A tyrosine on a helix, with an isoleucine and an arginine on the following turns, marks the site considered here on a bacterial acetyltransferase. The binder is a nanobody (VHH), numbered sequentially along its chain rather than by an antibody scheme.

Target sequence: MDWQYENGRIYSTDENGELMCEATFIRKENGEMDIDHTYVNPVLRGQGVAAQMMEVVAEYFRKEQLKTTATCSYANIWLKRHEKLYPDILSEDTSDQAVACKIDGKH

Starting nanobody: EVQLVESGGGLVQPGGSLTLSCAASGFTISNYIMAWYRQAPGKKRELVAYIDEDGNIDYMKSVKGRFTISRDNAKNSVYLQMNSLRAEDTAVYYCAAIDAERNYDYWGQGTLVTVSS

All binding outcomes rest on calculated assessments of predicted structures, and nothing is measured. Each variant is made from and compared with the parent, the best design up to that point. Edits always lie in the binder.

## Variant 1: D52E/N103I

D52 in CDR2 forms a salt bridge with target R81, while N103 in CDR3 rests on target Y39 and hydrogen-bonds to the target V40 backbone. D52E/N103I is predicted to diminish binding. E52 keeps the salt bridge, but the pose shifts and I103 lies against target P42 and R45. Isoleucine has no side-chain amide to bond with backbone, a plausible cost, although the two edits are not separated.

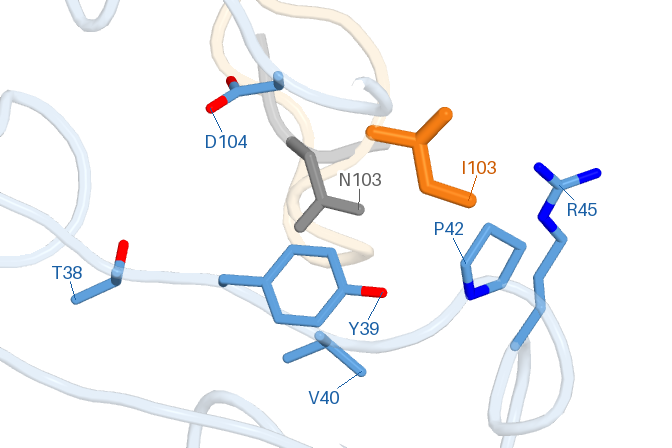
N103I near target Y39, V40, P42 and R45, with the old side chain gray, the new one orange and target residues blue. Dashes in these pictures mark polar contacts in a single prediction; the description keeps to bonds found in a majority of the models.

## Variant 2: Y106H

Y106H replaces a CDR3 tyrosine that only grazes target G105. Predicted affinity is essentially unchanged, and the parent is kept. H106 has no lasting target contact, which suggests that this position is peripheral.

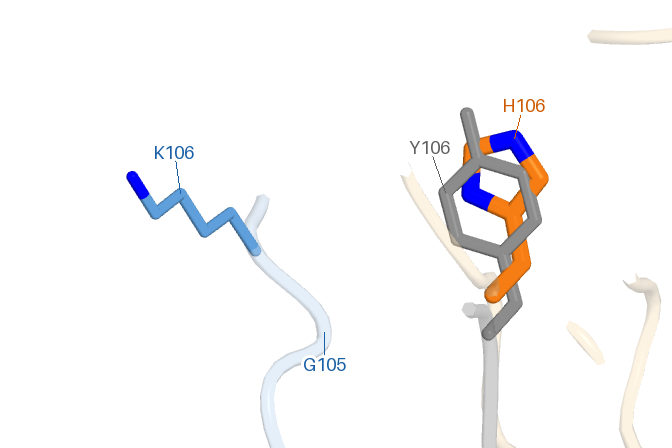
Y106H beside target G105 and K106.

## Variant 3: A100Y

A100Y enlarges a CDR3 alanine that sits against target Y74, the helical tyrosine. The variant scores below the parent. Y100 still touches that ring, but binder I33 no longer does, so the added bulk probably disturbs the neighboring packing.

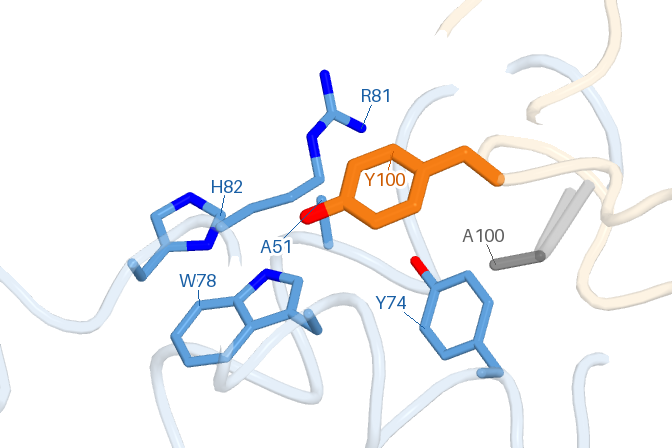
A100Y near target Y74, W78 and R81, with the old binder laid onto the new pose.

## Variant 4: A100L/Y106F

A100L/Y106F alters both the alanine on target Y74 and the tyrosine skimming target G105. Predicted affinity falls sharply. In a shifted pose, F106 has no stable partner, while L100 meets target Y74, I77 and R81 and makes a backbone hydrogen bond to Y74. Binder I33 and I98 both lose that tyrosine, suggesting that leucine gains its contacts at their expense.

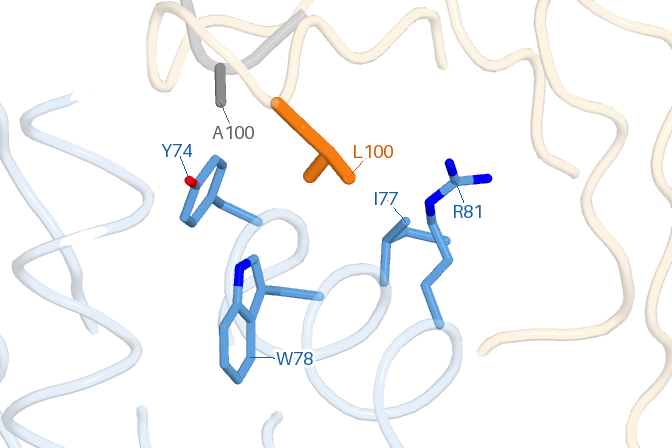
A100L near target Y74, I77 and R81, with the old binder laid onto the new pose.

## Variant 5: I98N

I98 in CDR3 lies against target S73 and Y74, and I98N makes it polar at a similar size. The edit is strongly disfavored by the calculation. No reliable pose emerges, so new contacts cannot be described. An amide is costly to remove from water and probably suits the aromatic surface poorly.

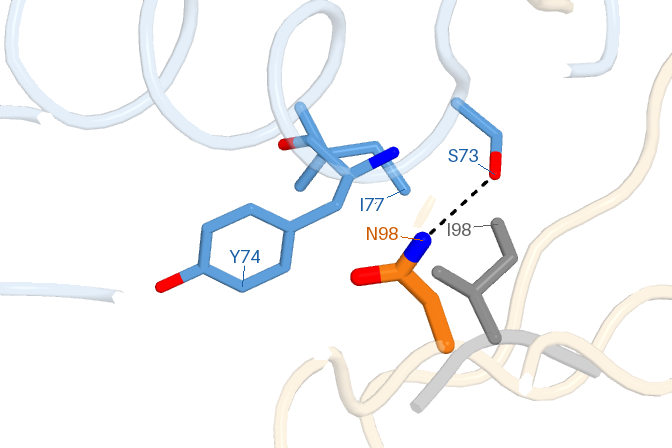
I98N with target S73, Y74 and I77.

## Variant 6: D58Y

D58Y removes a CDR2 carboxylate that touches target K80 and lies near the like charge of target E83. The variant is predicted to bind worse. Y58 stays on K80, but binder I33 and A100 lose target Y74, and binder E101 loses its bond to the target G46 backbone. These distant losses may outweigh any relief of repulsion.

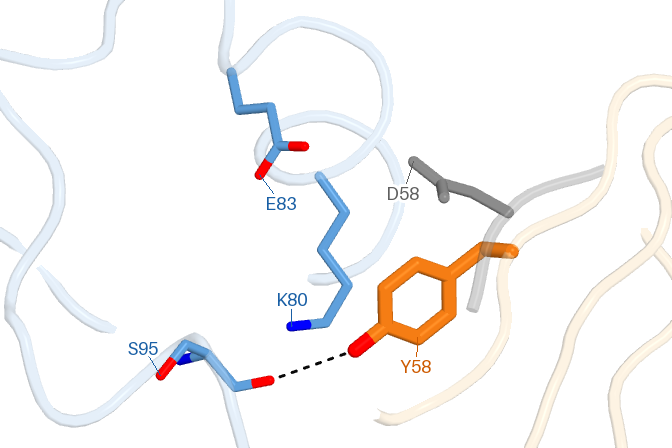
D58Y beside target K80 and E83.

## Variant 7: D52W

D52W exchanges the aspartate paired with target R81 for a large aromatic residue. Predicted affinity rises, and this variant becomes the parent. W52 spreads over target I77, W78 and R81, while binder D54 takes up the salt bridge and binder N56 also meets the arginine. The gain likely comes from covering more of the helix while R81 still has a charged partner.

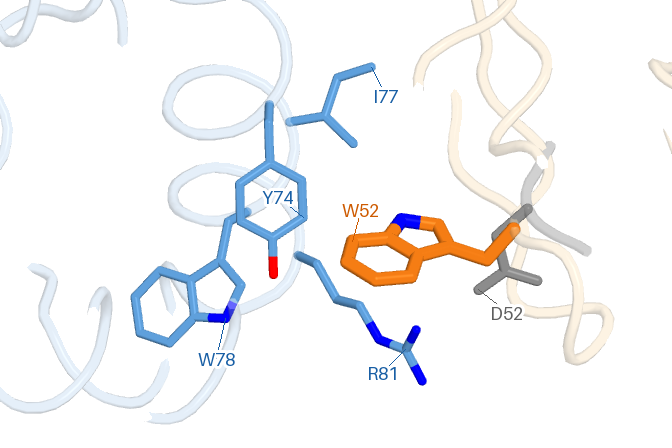
D52W with target I77, W78 and R81.

## Variant 8: I98V/A100S

I98V/A100S shortens the isoleucine on target S73 and Y74 and adds a hydroxyl to the alanine on Y74. Together the edits are predicted to diminish binding. V98 keeps both partners and adds target I77, but S100 only brushes target A50 and Y74, and binder E101 loses bonds to the target backbone. Looser nonpolar packing around the tyrosine is a possible cause, and either edit could contribute.

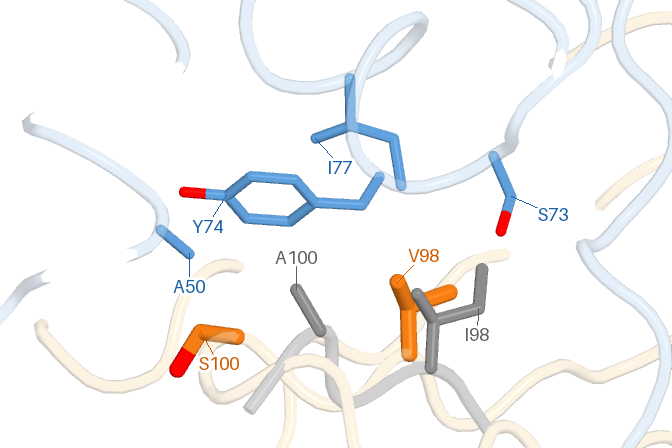
I98V/A100S near target A50, S73, Y74 and I77.

## Variant 9: W52Y/N56W

W52 covers target I77, W78 and R81, and its CDR2 neighbor N56 also touches R81. W52Y/N56W scores far below the parent. Y52 retains I77 and R81 but not W78, and W56 lies on R81. Two rings may crowd the arginine, though these modest contact changes do not explain so large a drop.

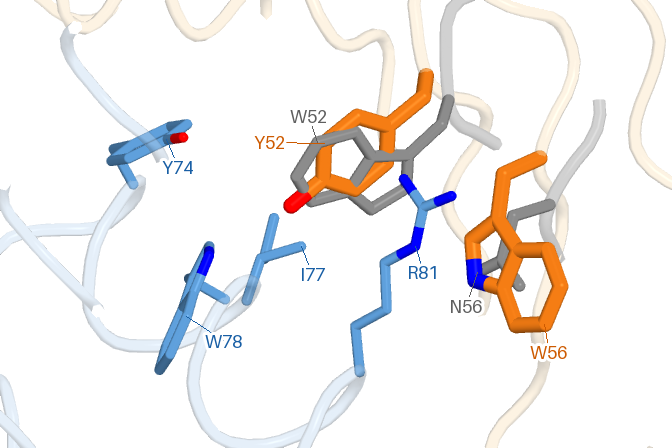
W52Y/N56W with target I77, W78 and R81.

## Variant 10: R102L

R102L removes a CDR3 arginine that lies against target R45, another positive residue. The calculation disfavors the edit. The pose shifts, L102 settles on target Y74 and W78, and binder I33, W52 and N56 lose target I77, W78 and R81, respectively. In this parent, leucine seems to compete for a helix that other binder residues already cover.

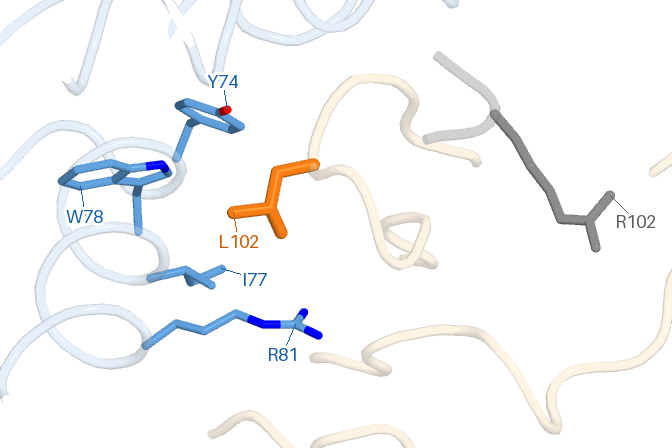
R102L near target Y74 and W78, with the old binder laid onto the new pose.

## Variant 11: D54G/D105L

D54 in CDR2 pairs with target R81, and D105 in CDR3 hydrogen-bonds to target S73. With D54G/D105L, predicted affinity falls steeply. The binder shifts, G54 makes no persistent contact, and L105 rests on target D104. Giving up two polar anchors is the likely cost, but their shares are unknown.

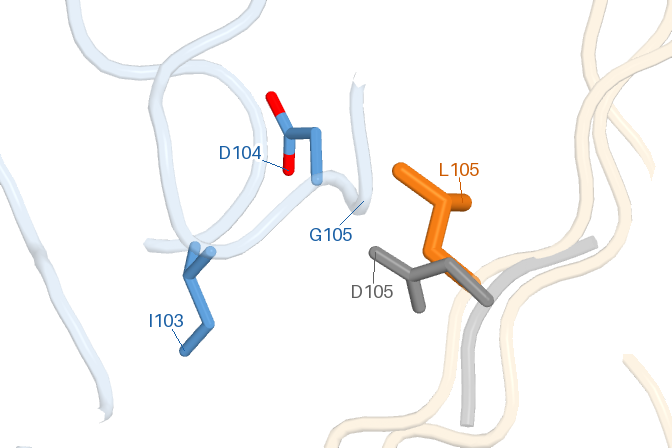
D105L near target I103, D104 and G105, with the old binder laid onto the new pose.

## Variant 12: W52Y/E53P

W52Y/E53P changes the tryptophan on target I77, W78 and R81, along with an adjacent glutamate that has no regular target contact. The pair is predicted to boost binding and is carried forward. Y52 touches I77 and R81, and P53 stays off the target. New hydrogen bonds join binder Y37 to target N76 and the binder Y59 backbone to target K80. Proline may stiffen CDR2 in a useful shape. Neither edit is isolated, but the contrast with variant 9 suggests that the edit accompanying W52Y matters.

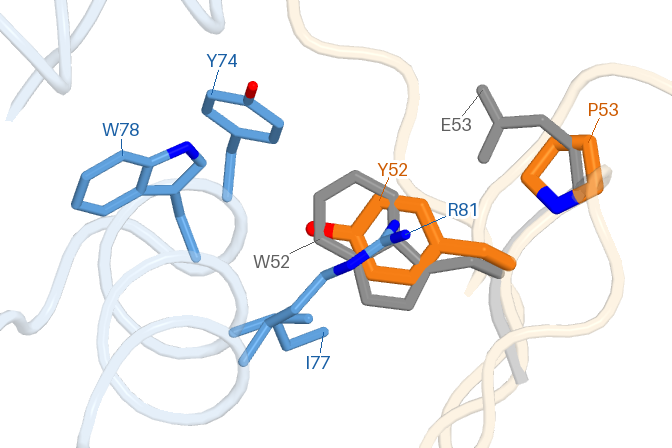
W52Y/E53P with target I77, W78 and R81.

## Variant 13: A35L

A35L enlarges a CDR1 alanine that scarcely reaches target I77. The variant is predicted to bind much worse. L35 contacts I77, but binder L47 loses it, and the bond from binder Y37 to target N76 disappears. Leucine probably wedges the framework away from the helix.

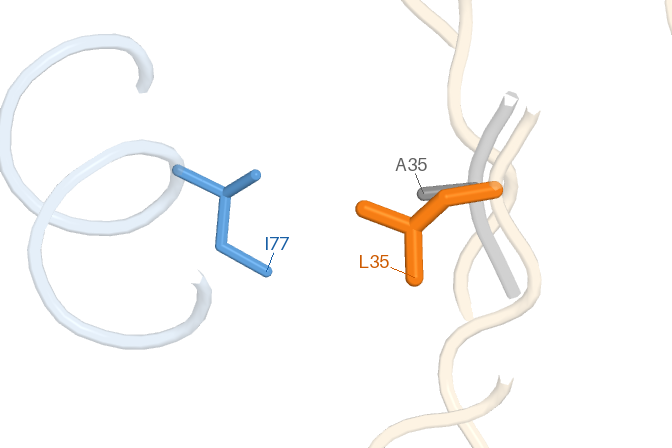
A35L beside target I77.

## Variant 14: D58Y

D58Y is now made in the parent carrying Y52 and P53, where the aspartate still lies near target E83. It scores below that parent. Y58 leans on target K80, while binder L47 loses target I77 and K80 and binder Y37 loses its bond to target N76. In both backgrounds, the ring appears to unsettle contacts elsewhere.

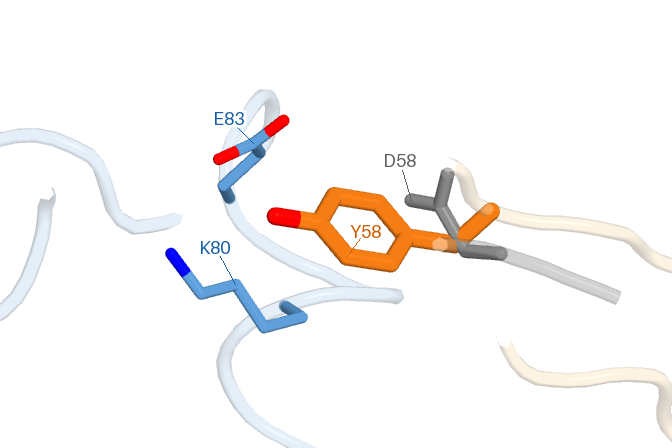
D58Y with target K80 and E83.

## Variant 15: Y50Q/E101L

Y50 in CDR2 spans target I77, K80 and R81, while E101 in CDR3 touches target R45 and hydrogen-bonds to the backbone of target G46 and G48. Y50Q/E101L is predicted to diminish binding greatly. The complex cannot be modelled with confidence. Glutamine lacks the broad ring and a leucine side chain cannot accept hydrogen bonds, so either loss, or both, may be responsible.

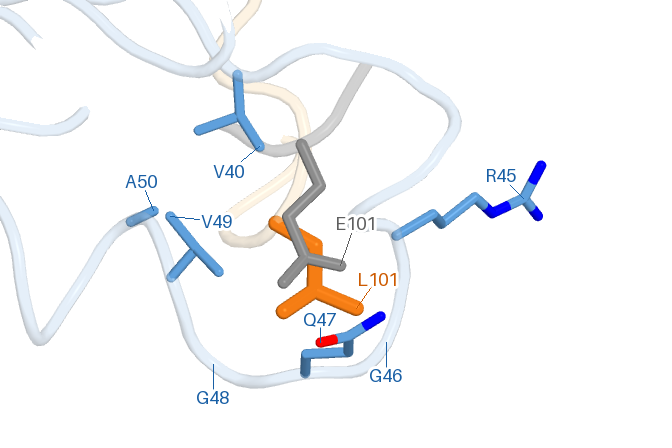
E101L near target R45, G46 and G48, with the variant laid onto the parent's pose.

## Variant 16: Y52S

Y52S trims the tyrosine on target I77 and R81 to a short hydroxyl side chain. Predicted affinity falls markedly. S52 makes only glancing contact with R81, which implies that the ring's reach and surface matter more here than simply having a hydroxyl.

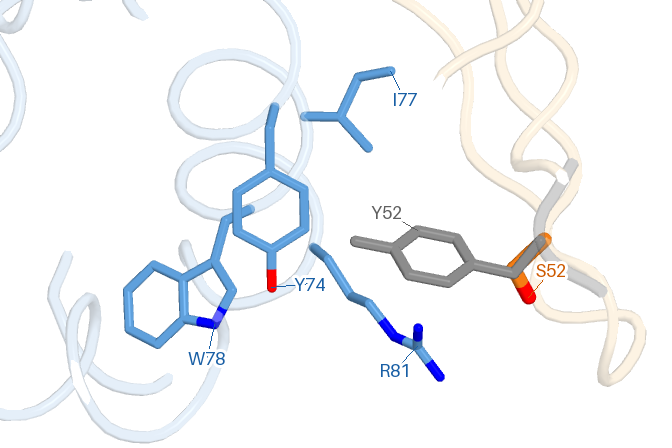
Y52S with target I77, W78 and R81.

## Variant 17: R102L

R102L is made in the parent carrying Y52 and P53, where the arginine remains close to the positive target R45. Here the edit is favored by the calculation, and it is retained. The pose shifts and L102 nestles against target V40, P42 and R45. Binder D99 gains a salt bridge to R45, and binder N103 bonds to target T38 and touches target Y74. Leucine probably replaces repulsion with nonpolar packing. Its different placement in variant 10 suggests that the benefit depends on CDR2 and the resulting pose.

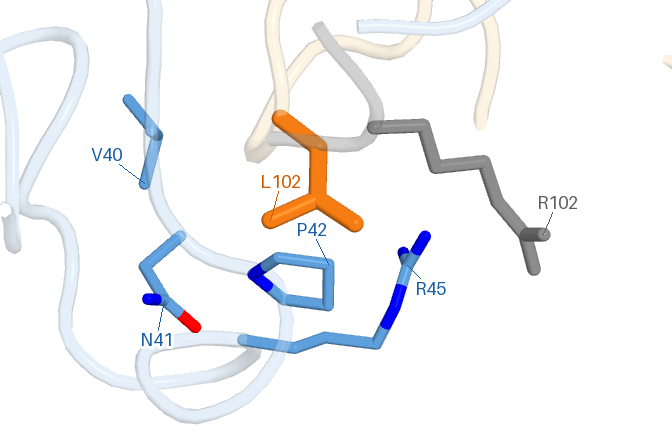
R102L near target V40, P42 and R45.

## Variant 18: Y52E

Y52E puts a carboxylate in place of the ring on target I77 and R81. The variant scores far below the parent. E52 forms a salt bridge with R81, but binder D54 loses its own, binder N56 leaves the arginine, and binder I33 leaves target Y74. The glutamate apparently takes over an existing charge pair while sacrificing aromatic packing.

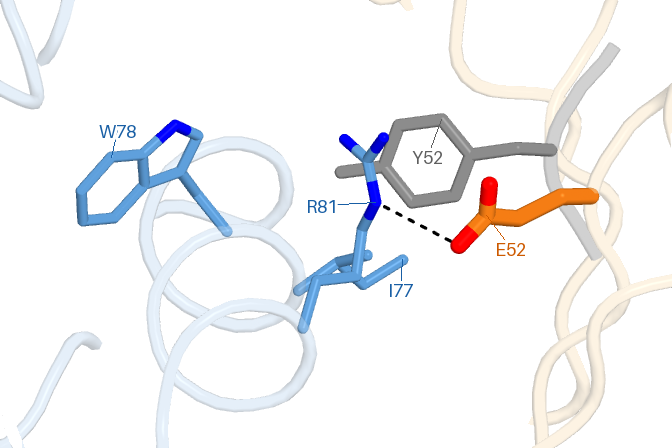
Y52E with target I77, W78 and R81.

## The resulting design

Variant 17 is the best design overall. It differs from the start by D52Y/E53P/R102L and is predicted to bind far better, with a confidently modelled interface.

Final nanobody: EVQLVESGGGLVQPGGSLTLSCAASGFTISNYIMAWYRQAPGKKRELVAYIYPDGNIDYMKSVKGRFTISRDNAKNSVYLQMNSLRAEDTAVYYCAAIDAELNYDYWGQGTLVTVSS

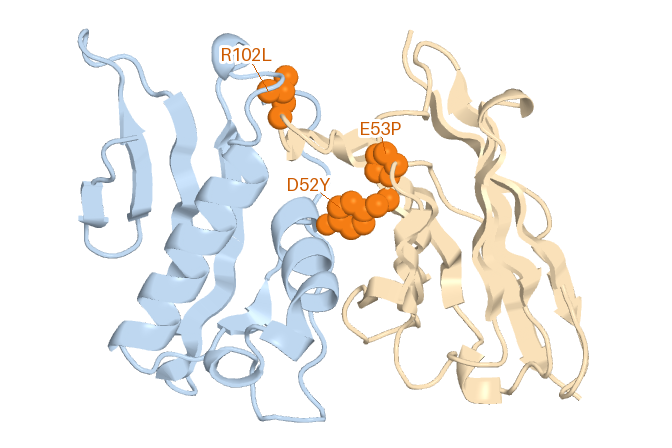
The final complex, with the target pale blue, the binder pale orange and side chains that differ from the start as orange spheres.

The predictions favor close nonpolar cover of the target helix. Binder I33 and I98 meet target Y74 and I77, while binder L47, Y50 and an aromatic residue at 52 extend that cover toward target K80 and R81. Tyrosine at 52 is favored in combination with proline at 53, and in that background leucine at 102 suits target V40, P42 and R45.

Polar contacts surround this core. Binder D54, D58, D99 and K44 pair with target R81, K80, R45 and D96, respectively, and binder Y37, E101, N103 and D105 hydrogen-bond to target N76, the G46 backbone, T38 and S73.

The calculations disfavor bulk at binder positions 35 and 100, tyrosine at 58, asparagine at 98, and small or acidic residues at 52. Tryptophan at 56 and replacement of Y50, D54, E101, N103 or D105 also look unfavorable, though only from paired edits. A larger side chain on this helix often displaces existing packing, so each new contact should be weighed against those it costs.